Interviewer: The target is a short-chain dehydrogenase from leotiomyceta.

Its sequence is: MEHRTTSDIDLDFIHRCGQVRFAAPLLIGKLAPRFFKSHWKSSITFTSGKVAEKPLPLYTVFAAYAAGLSGATRNLALDLKPIRVNQVNPGAVITELWGEGAEARIEAASRKALLGKMGTPEETAEAYIYLMKDTTATGVFINNSGGDLLI

The starting minibinder is: MDREKLRKKVKEFFESSPEGGEVLAVSMDEDDEEFTFVYAKDGKLYLIIYEPDSDEPKVIEIPL

Here is the predicted structure of the unmutated complex.
């Protein structure tokens, strides 16, 4: 993810950052009636990140878009009824993409984590599954990040 | 779709970021057992639709 000091922010950077993290989710909302059944058994769950709620240095533009996506999720839940619309903030997750030799980085991240460990893909998936299966959940946000927002 | 199948699908996309894109959303219809991943790559939006009774997903590409 590309970092920028506030003095280096320009319109080109703002537009580039927003294409995937903001414009694309809004376009998913535009497309939903074409591809997803209009019924309360249908759901859409967006992926966001902790920067929507917890500041990180040099992430001003991404933080704005992540927070904006939270507003979009709530309003899409209203506008796309009866399709349910929810969001998960998954935090840092151990994956095989961390690769061999990542043990030291994983251990360091685990020591910083509130629970003393990082999340696994299995643990992360449970949040999405809950929102897909709870047919009364709409406009719901799950922070599945091991308490990262509390520290 | 049963929970174990869903778990595997969701895990797969978080582990390997299909085709190097970012997963933006997951959609499911409980009655039709249809599961869709939506991701963005190279200025395009991709819907990967897994239907019951088909081994190959349907892929829809939409320009951003």
């Amino acid at each position: 993810m590309e970092h920028r000091t506030t003095s280096d922010i320009d319109l080109d950077f703002i537009h580039r950052c927003g294409q995937v993290r903001f414009a694309a989710p809004l376009l998913i909302g535009k497309l939903a009636p074409r591809f997803f059944k209009s019924h309360w058994k249908s759901s859409i769950t967006f992926t966001s990140g902790k920067v929507a709620e917890k500041p990180l240095p040099l992430y001003t533009v991404f933080a704005a878009y992540a927070a904006g996506l939270s507003g979009a999720t709530r309003n899409l839940a209203l506008d796309l009824k009866p399709i349910r619309v929810n969001q998960v903030n998954p935090g840092a997750v151990i994956t095989e993409l961390w690769g061999e030799g990542a043990e030291a980085r994983i251990e360091a991240a685990s020591r910083k984590a509130l629970l003393g460990k990082m999340g696994t893909p299995e643990e992360t998936a449970e949040a999405y599954i809950y929102l897909m299966k709870d047919t009364t959940a709409t406009g719901v946000f799950i922070n599945n990040s091991g308490g990262d927002l509390l520290i | 779709m049963d929970r174990e199948k869903l778990r595997k699908k969701v895990k797969e996309f978080f582990e390997s970021s299909p085709e190097g894109g970012e997963v933006l959303a997951v959609s499911m219809d409980e009655d039709d057992e249809e599961f869709t991943f939506v991701y963005a790559k190279d200025g395009k939006l991709y819907l990967i639709i897994y239907e019951p009774d088909s081994d190959e997903p349907k892929v829809i590409e939409i320009p951003l």

Designer: Every structure and outcome we discuss is computed rather than measured.

Interviewer: The first step is L24Y. Binder L24 lies against target V20 and I28 and shares a backbone hydrogen bond with T47. With tyrosine, is the binder predicted to hold more firmly?

Designer: No, less firmly, so the start remains our baseline. Y24 touches target V20 and P25 but loses I28 and the T47 bond. The larger ring probably disturbs the pairing of the binder's first strand with the target's strand.

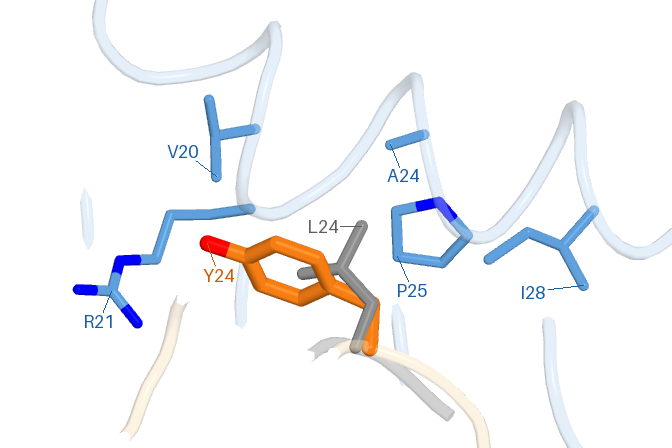
L24Y, with the old side chain gray, the new one orange, and target V20, R21, A24, P25 and I28 blue. The close-ups each come from a single predicted structure, whose polar contacts are dashed; some don't hold up in repeat predictions, and the text doesn't count them.

Interviewer: Next come R3V, E34V and T36A. Binder R3, on the helix, meets target K133; on the second strand, E34 grazes target F35 and T36 rests on target F36. Does this weaken or strengthen the predicted association?

Designer: It weakens it, so all three are dropped. V3 and A36 only brush those partners, V34 has no lasting contact, and hydrogen bonds disappear elsewhere. Shorter side chains may cover too little, but the blame can't be divided.

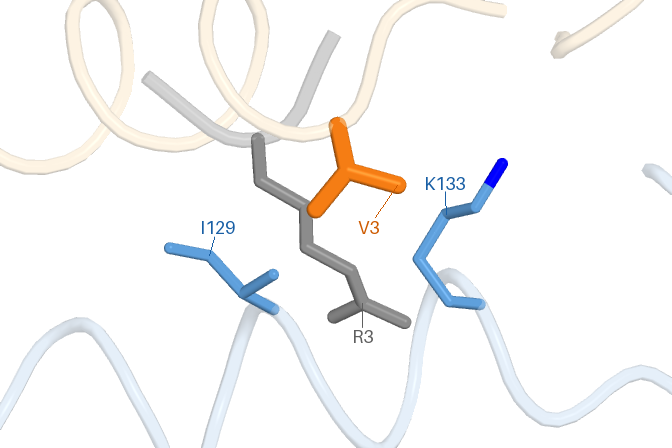
R3V beside target I129 and K133.

Interviewer: Binder E15, on the helix, touches target P121. Would E15D strengthen the modelled grip?

Designer: No, it stays roughly where it was, and we keep E15. The shorter aspartate leaves P121 and sits near the similarly negative target E96, apparently at little cost.

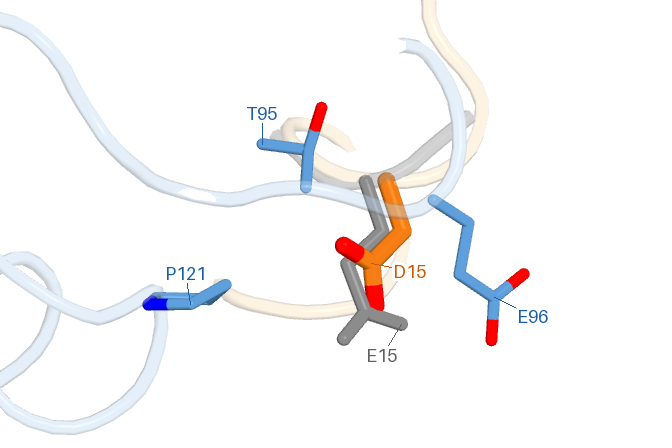
E15D with target T95, E96 and P121.

Interviewer: Now R7K, E15L and E30R. Binder R7 forms a salt bridge with target E126 and touches I129, and E15 meets target P121. In a binder loop, E30 bridges to target K133 and bonds to K41's backbone. Is the predicted hold firmer?

Designer: It is less firm, and the baseline stands. K7 keeps its partners, while L15 skims target T95, E96 and L97. R30 lies against target K37 and K41, without the bridge or backbone bond. A positive charge among lysines is a plausible culprit, though it isn't isolated.

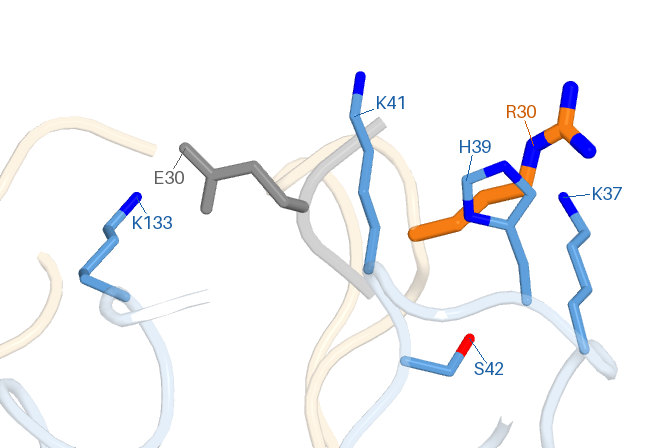
E30R among target K37, H39, K41, S42 and K133.

Interviewer: Binder A25, on the first strand, sits against target F46. Does A25T weaken or strengthen the computed association?

Designer: It weakens it, so alanine stays. T25 touches target I28 instead, and binder S27 and D29 lose hydrogen bonds to target S43 and S42. A branched side chain seems to fit poorly here.

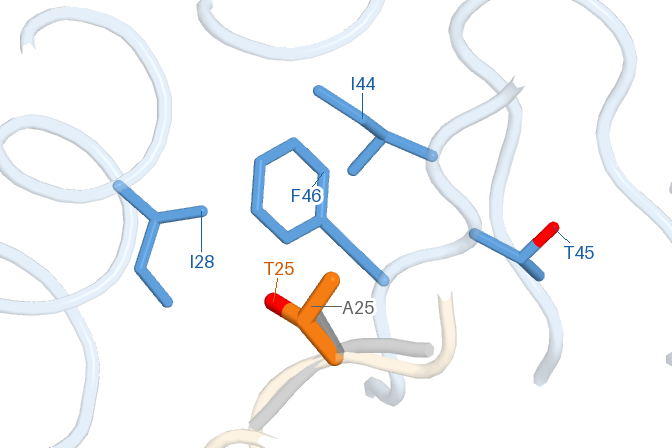
A25T with target I28, I44, T45 and F46.

Interviewer: Take R7T, A25Y and M28L. Binder R7 meets target E126 and I129, A25 meets target F46, and M28 touches target M132 while pairing with S43's backbone. Would these strengthen the predicted grip?

Designer: No, they weaken it greatly and are discarded. The binder can't be placed reliably, so there are no contacts to interpret. Crowding at position 25 would fit the previous step, but that is a guess.

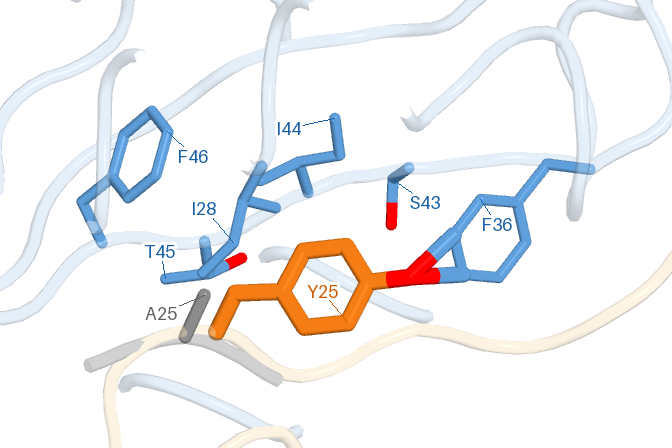
A25Y with target I28, F36, S43, I44, T45 and F46.

Interviewer: Next are F14H, E30D and L45F. Binder F14 rests on target T124 and Y128, E30 links to target K41 and K133, and L45, on the third strand, touches target I28. Is a firmer hold expected?

Designer: No, a looser one, so none is kept. H14 adds target P121, and F45 trades target I28 for A24. D30 bridges to target K37 instead of K133, and its backbone bond moves to S42. The rearranged loop or the more polar ring at 14 could be responsible.

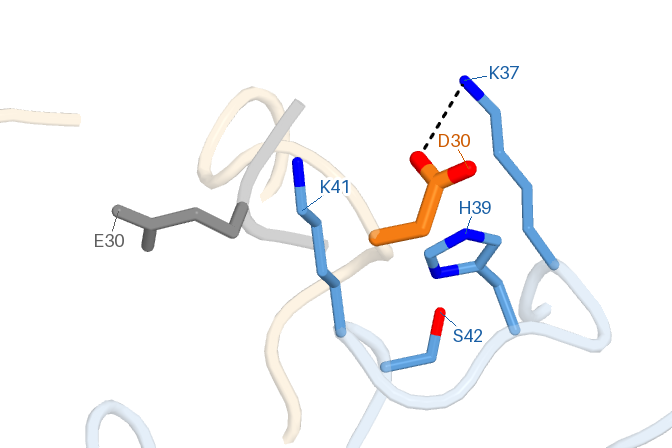
E30D, with the old binder laid onto the new pose, near target K37, H39, K41 and S42.

Interviewer: Then F14I, V23P and V26I. Binder F14 meets target T124 and Y128. On the first strand, V23 grazes target T47, and V26 touches target Y128 and M132 while pairing with T45's backbone. Does the predicted association weaken or strengthen?

Designer: It strengthens greatly, and this becomes the baseline. I14 adds target P121 and A125, while P23 and I26 keep the old contacts. Binder V10 now reaches target M132, and binder F13 reaches target Y128. The helix probably seats better on this hydrophobic patch, and proline may stiffen the backbone, but no single change can claim the credit.

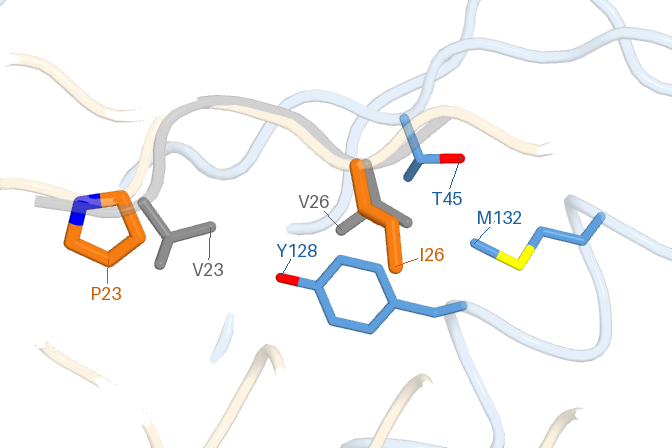
V26I and V23P with target T45, Y128 and M132.

Interviewer: Now E15Q, S17A and A25R. Binder E15 touches target P121, loop residue S17 brushes target L97, and A25 meets target F46. Would these strengthen the modelled grip?

Designer: No, it is far weaker, and the baseline holds. Q15 keeps P121, A17 has no stable partner, and R25 loses F46, only skimming target T45. I suspect position 25, since every larger residue there has accompanied a decline.

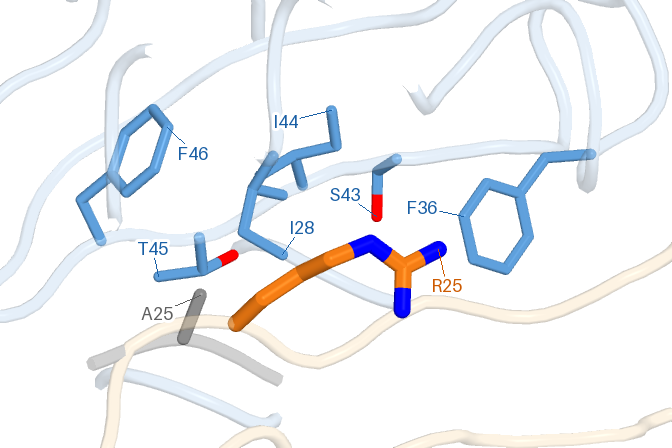
A25R with target I28, F36, S43, I44, T45 and F46.

Interviewer: Binder I60, on the fourth strand, touches target F35. With I60V, is the predicted hold firmer?

Designer: It is about as firm as before, so I60 stays. Valine still reaches F35, suggesting the extra methyl group matters little.

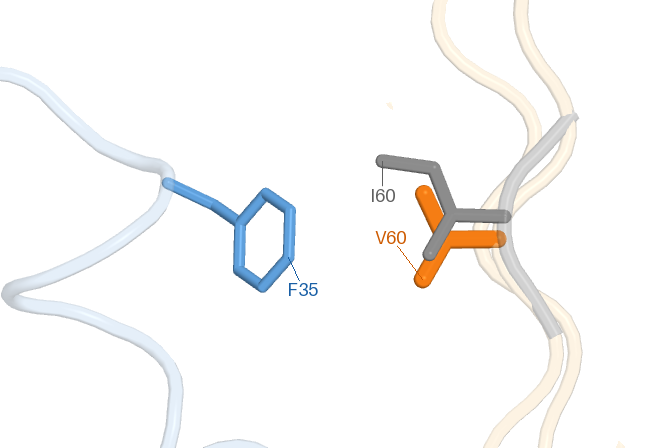
I60V beside target F35.

Interviewer: Consider L6R, I26V and L47V. Binder L6 lies on target I129 and K133, I26 on target Y128 and M132, and L47 on target F35. Do they weaken or strengthen the computed association?

Designer: They weaken it sharply and are dropped. Both valines keep those partners, but R6 makes no lasting contact, and binder E30 loses its salt bridge and backbone bond. Putting a charge in place of a hydrophobic helix contact probably hurts, though the smaller valines may contribute.

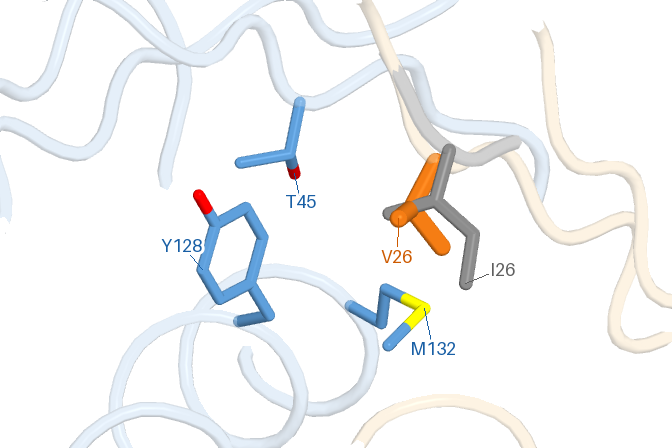
I26V with target T45, Y128 and M132.

Interviewer: Binder M28 pairs with target S43's backbone and touches M132. Would M28Y strengthen the predicted grip?

Designer: Yes, it does, and Y28 joins the baseline. It keeps both contacts, while binder M1 gains a hydrogen bond to target K133, binder L6 reaches target M132, and binder D32 bridges to target K37. The ring may settle its surroundings, although its own contacts don't explain the gain.

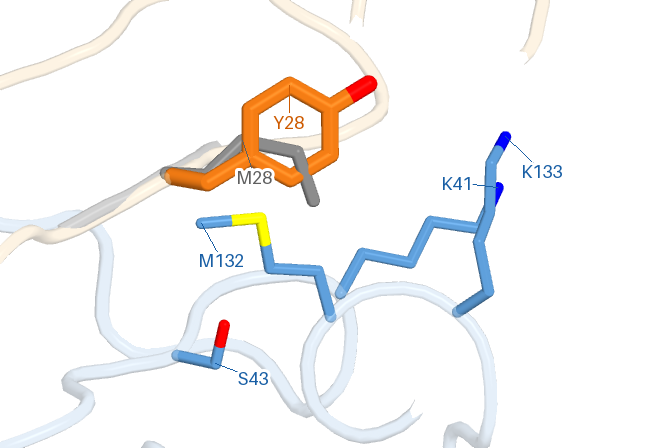
M28Y with target K41, S43, M132 and K133.

Interviewer: Binder L47, on the third strand, rests on target F35. With L47F, is the binder expected to hold more firmly?

Designer: No, about as firmly, and leucine stays. F47 adds target L31 and F36, but binder L6 loses target M132 and binder D29 loses target K37. The gains and losses may cancel.

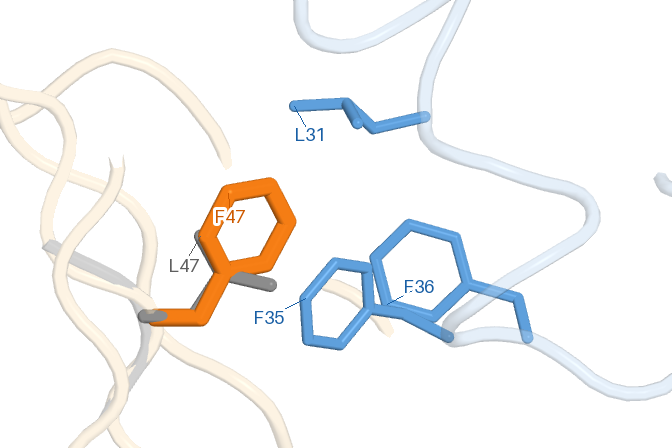
L47F with target L31, F35 and F36.

Interviewer: Next, V10T, E15N and T36L. Binder V10 touches target A125, Y128 and M132, E15 meets target P121, and T36 meets target F36. Does the modelled association weaken or strengthen?

Designer: Neither, so the baseline is unchanged. T10 keeps valine's contacts, perhaps because their shapes are similar. N15 adds a hydrogen bond to target E96's backbone, and L36 adds target A32. Losses along the binder's first strand may offset these additions.

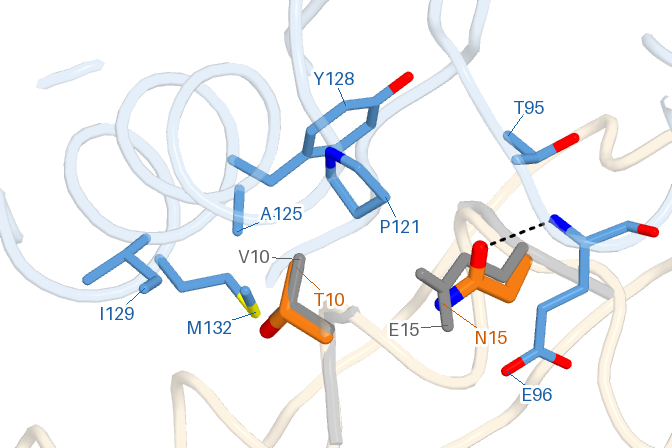
V10T and E15N with target T95, E96, P121, A125, Y128, I129 and M132.

Interviewer: Now R3K, K11A and I26V. Binder R3 grazes target I129 and K133, K11 touches target P121 and bridges to E122, and I26 meets target Y128 and M132. Would these strengthen the predicted grip?

Designer: No, they weaken it and aren't kept. K3 touches K133 and V26 keeps its partners, but A11 cannot form the bridge, and binder F13 leaves target Y128. Both steps containing I26V fare worse, hinting that isoleucine matters, though neither isolates it.

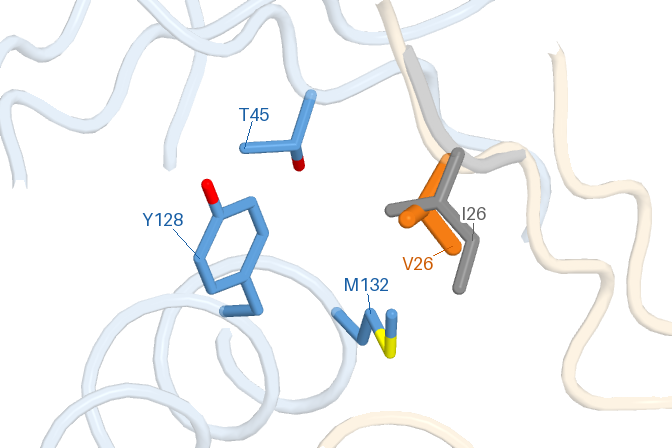
I26V beside target T45, Y128 and M132.

Interviewer: What about R3W alone, where arginine only brushes target I129 and K133? Is the computed hold firmer?

Designer: It is less firm, so R3 stays. Tryptophan lies against both residues, but binder M1 and L6 lose target K133, and binder F13 loses target Y128. Its bulk may nudge the helix out of place.

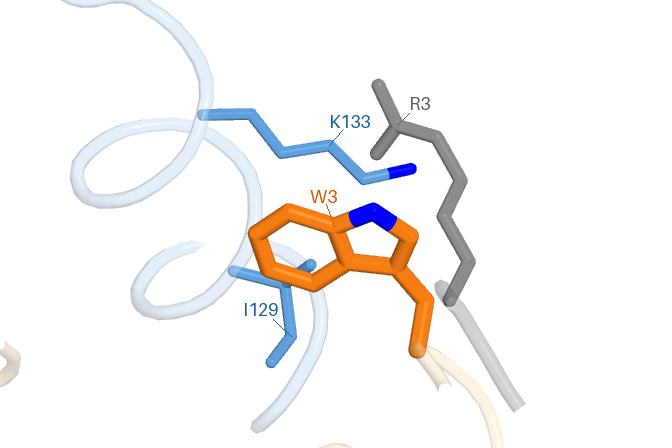
R3W beside target I129 and K133.

Interviewer: Binder E15 touches target P121. Does E15N by itself weaken or strengthen the predicted association?

Designer: It does neither, and E15 remains. Asparagine still touches P121, so the charge here seems dispensable.

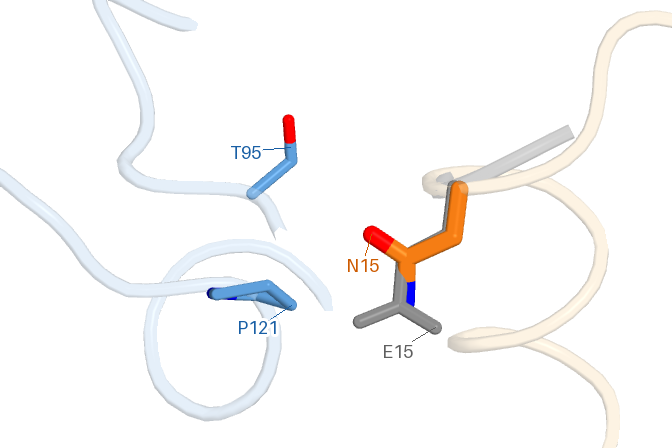
E15N with target T95 and P121.

Interviewer: Binder V38, on the second strand, meets target I28. Would V38A strengthen the modelled grip?

Designer: No, it stays about level, and we keep valine. Alanine still reaches I28, which binder L24 and L45 also cover, perhaps making the extra bulk unnecessary.

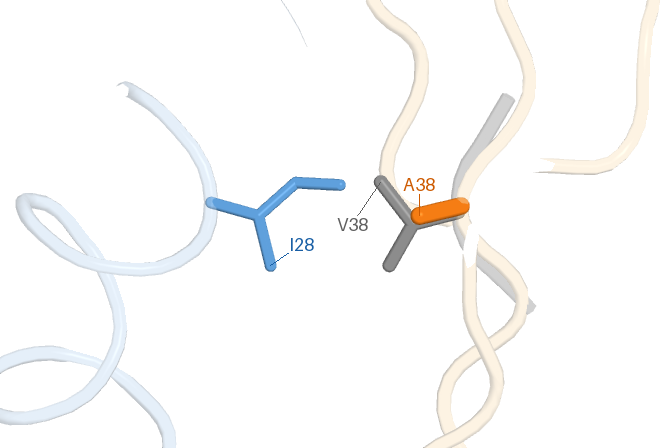
V38A beside target I28.

Interviewer: Which design comes out best overall?

Designer: The one carrying F14I, V23P, V26I and M28Y. It is predicted to bind far better than the start, with a confidently modelled interface.

Its sequence is: MDREKLRKKVKEFIESSPEGGEPLAISYDEDDEEFTFVYAKDGKLYLIIYEPDSDEPKVIEIPL

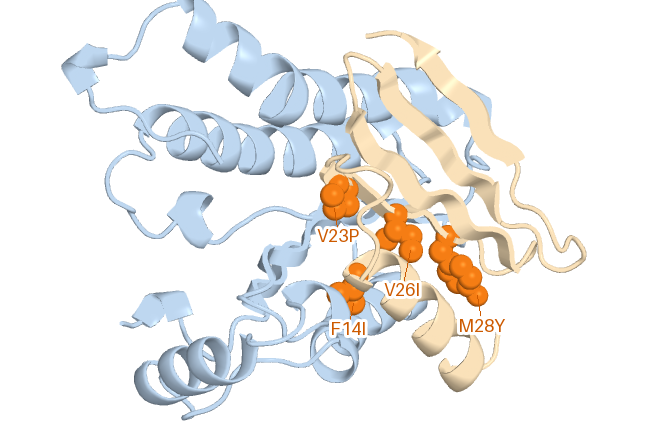
The whole final complex, with the target pale blue, the binder pale orange, and side chains that differ from the start as orange spheres.

Interviewer: So what does this target want from a binder?

Designer: The predictions favor a strand that pairs with the target's own, with backbone bonds from binder positions 24, 26 and 28 to target T47, T45 and S43. Along it, they favor leucine at 24, a small alanine at 25, tyrosine at 28 and probably isoleucine at 26.

Beside that strand, binder L6, V10, F13 and I14 present a hydrophobic face to the target helix around A125, Y128, I129 and M132. Complementary charges border it, with binder R7 and K11 facing target E126 and E122, and binder E30 facing target K133.

Binder positions 15, 38, 47 and 60 tolerate modest changes without predicted gain. The predictions discourage large rings at 3 and 24 and enlarging position 25. Less certainly, since those changes come in groups, they discourage a charge at 6, removing the charge at 11, or replacing E30. Preserving the strand pairing and the seating of the helix appears to matter more than adding contacts at any one side chain.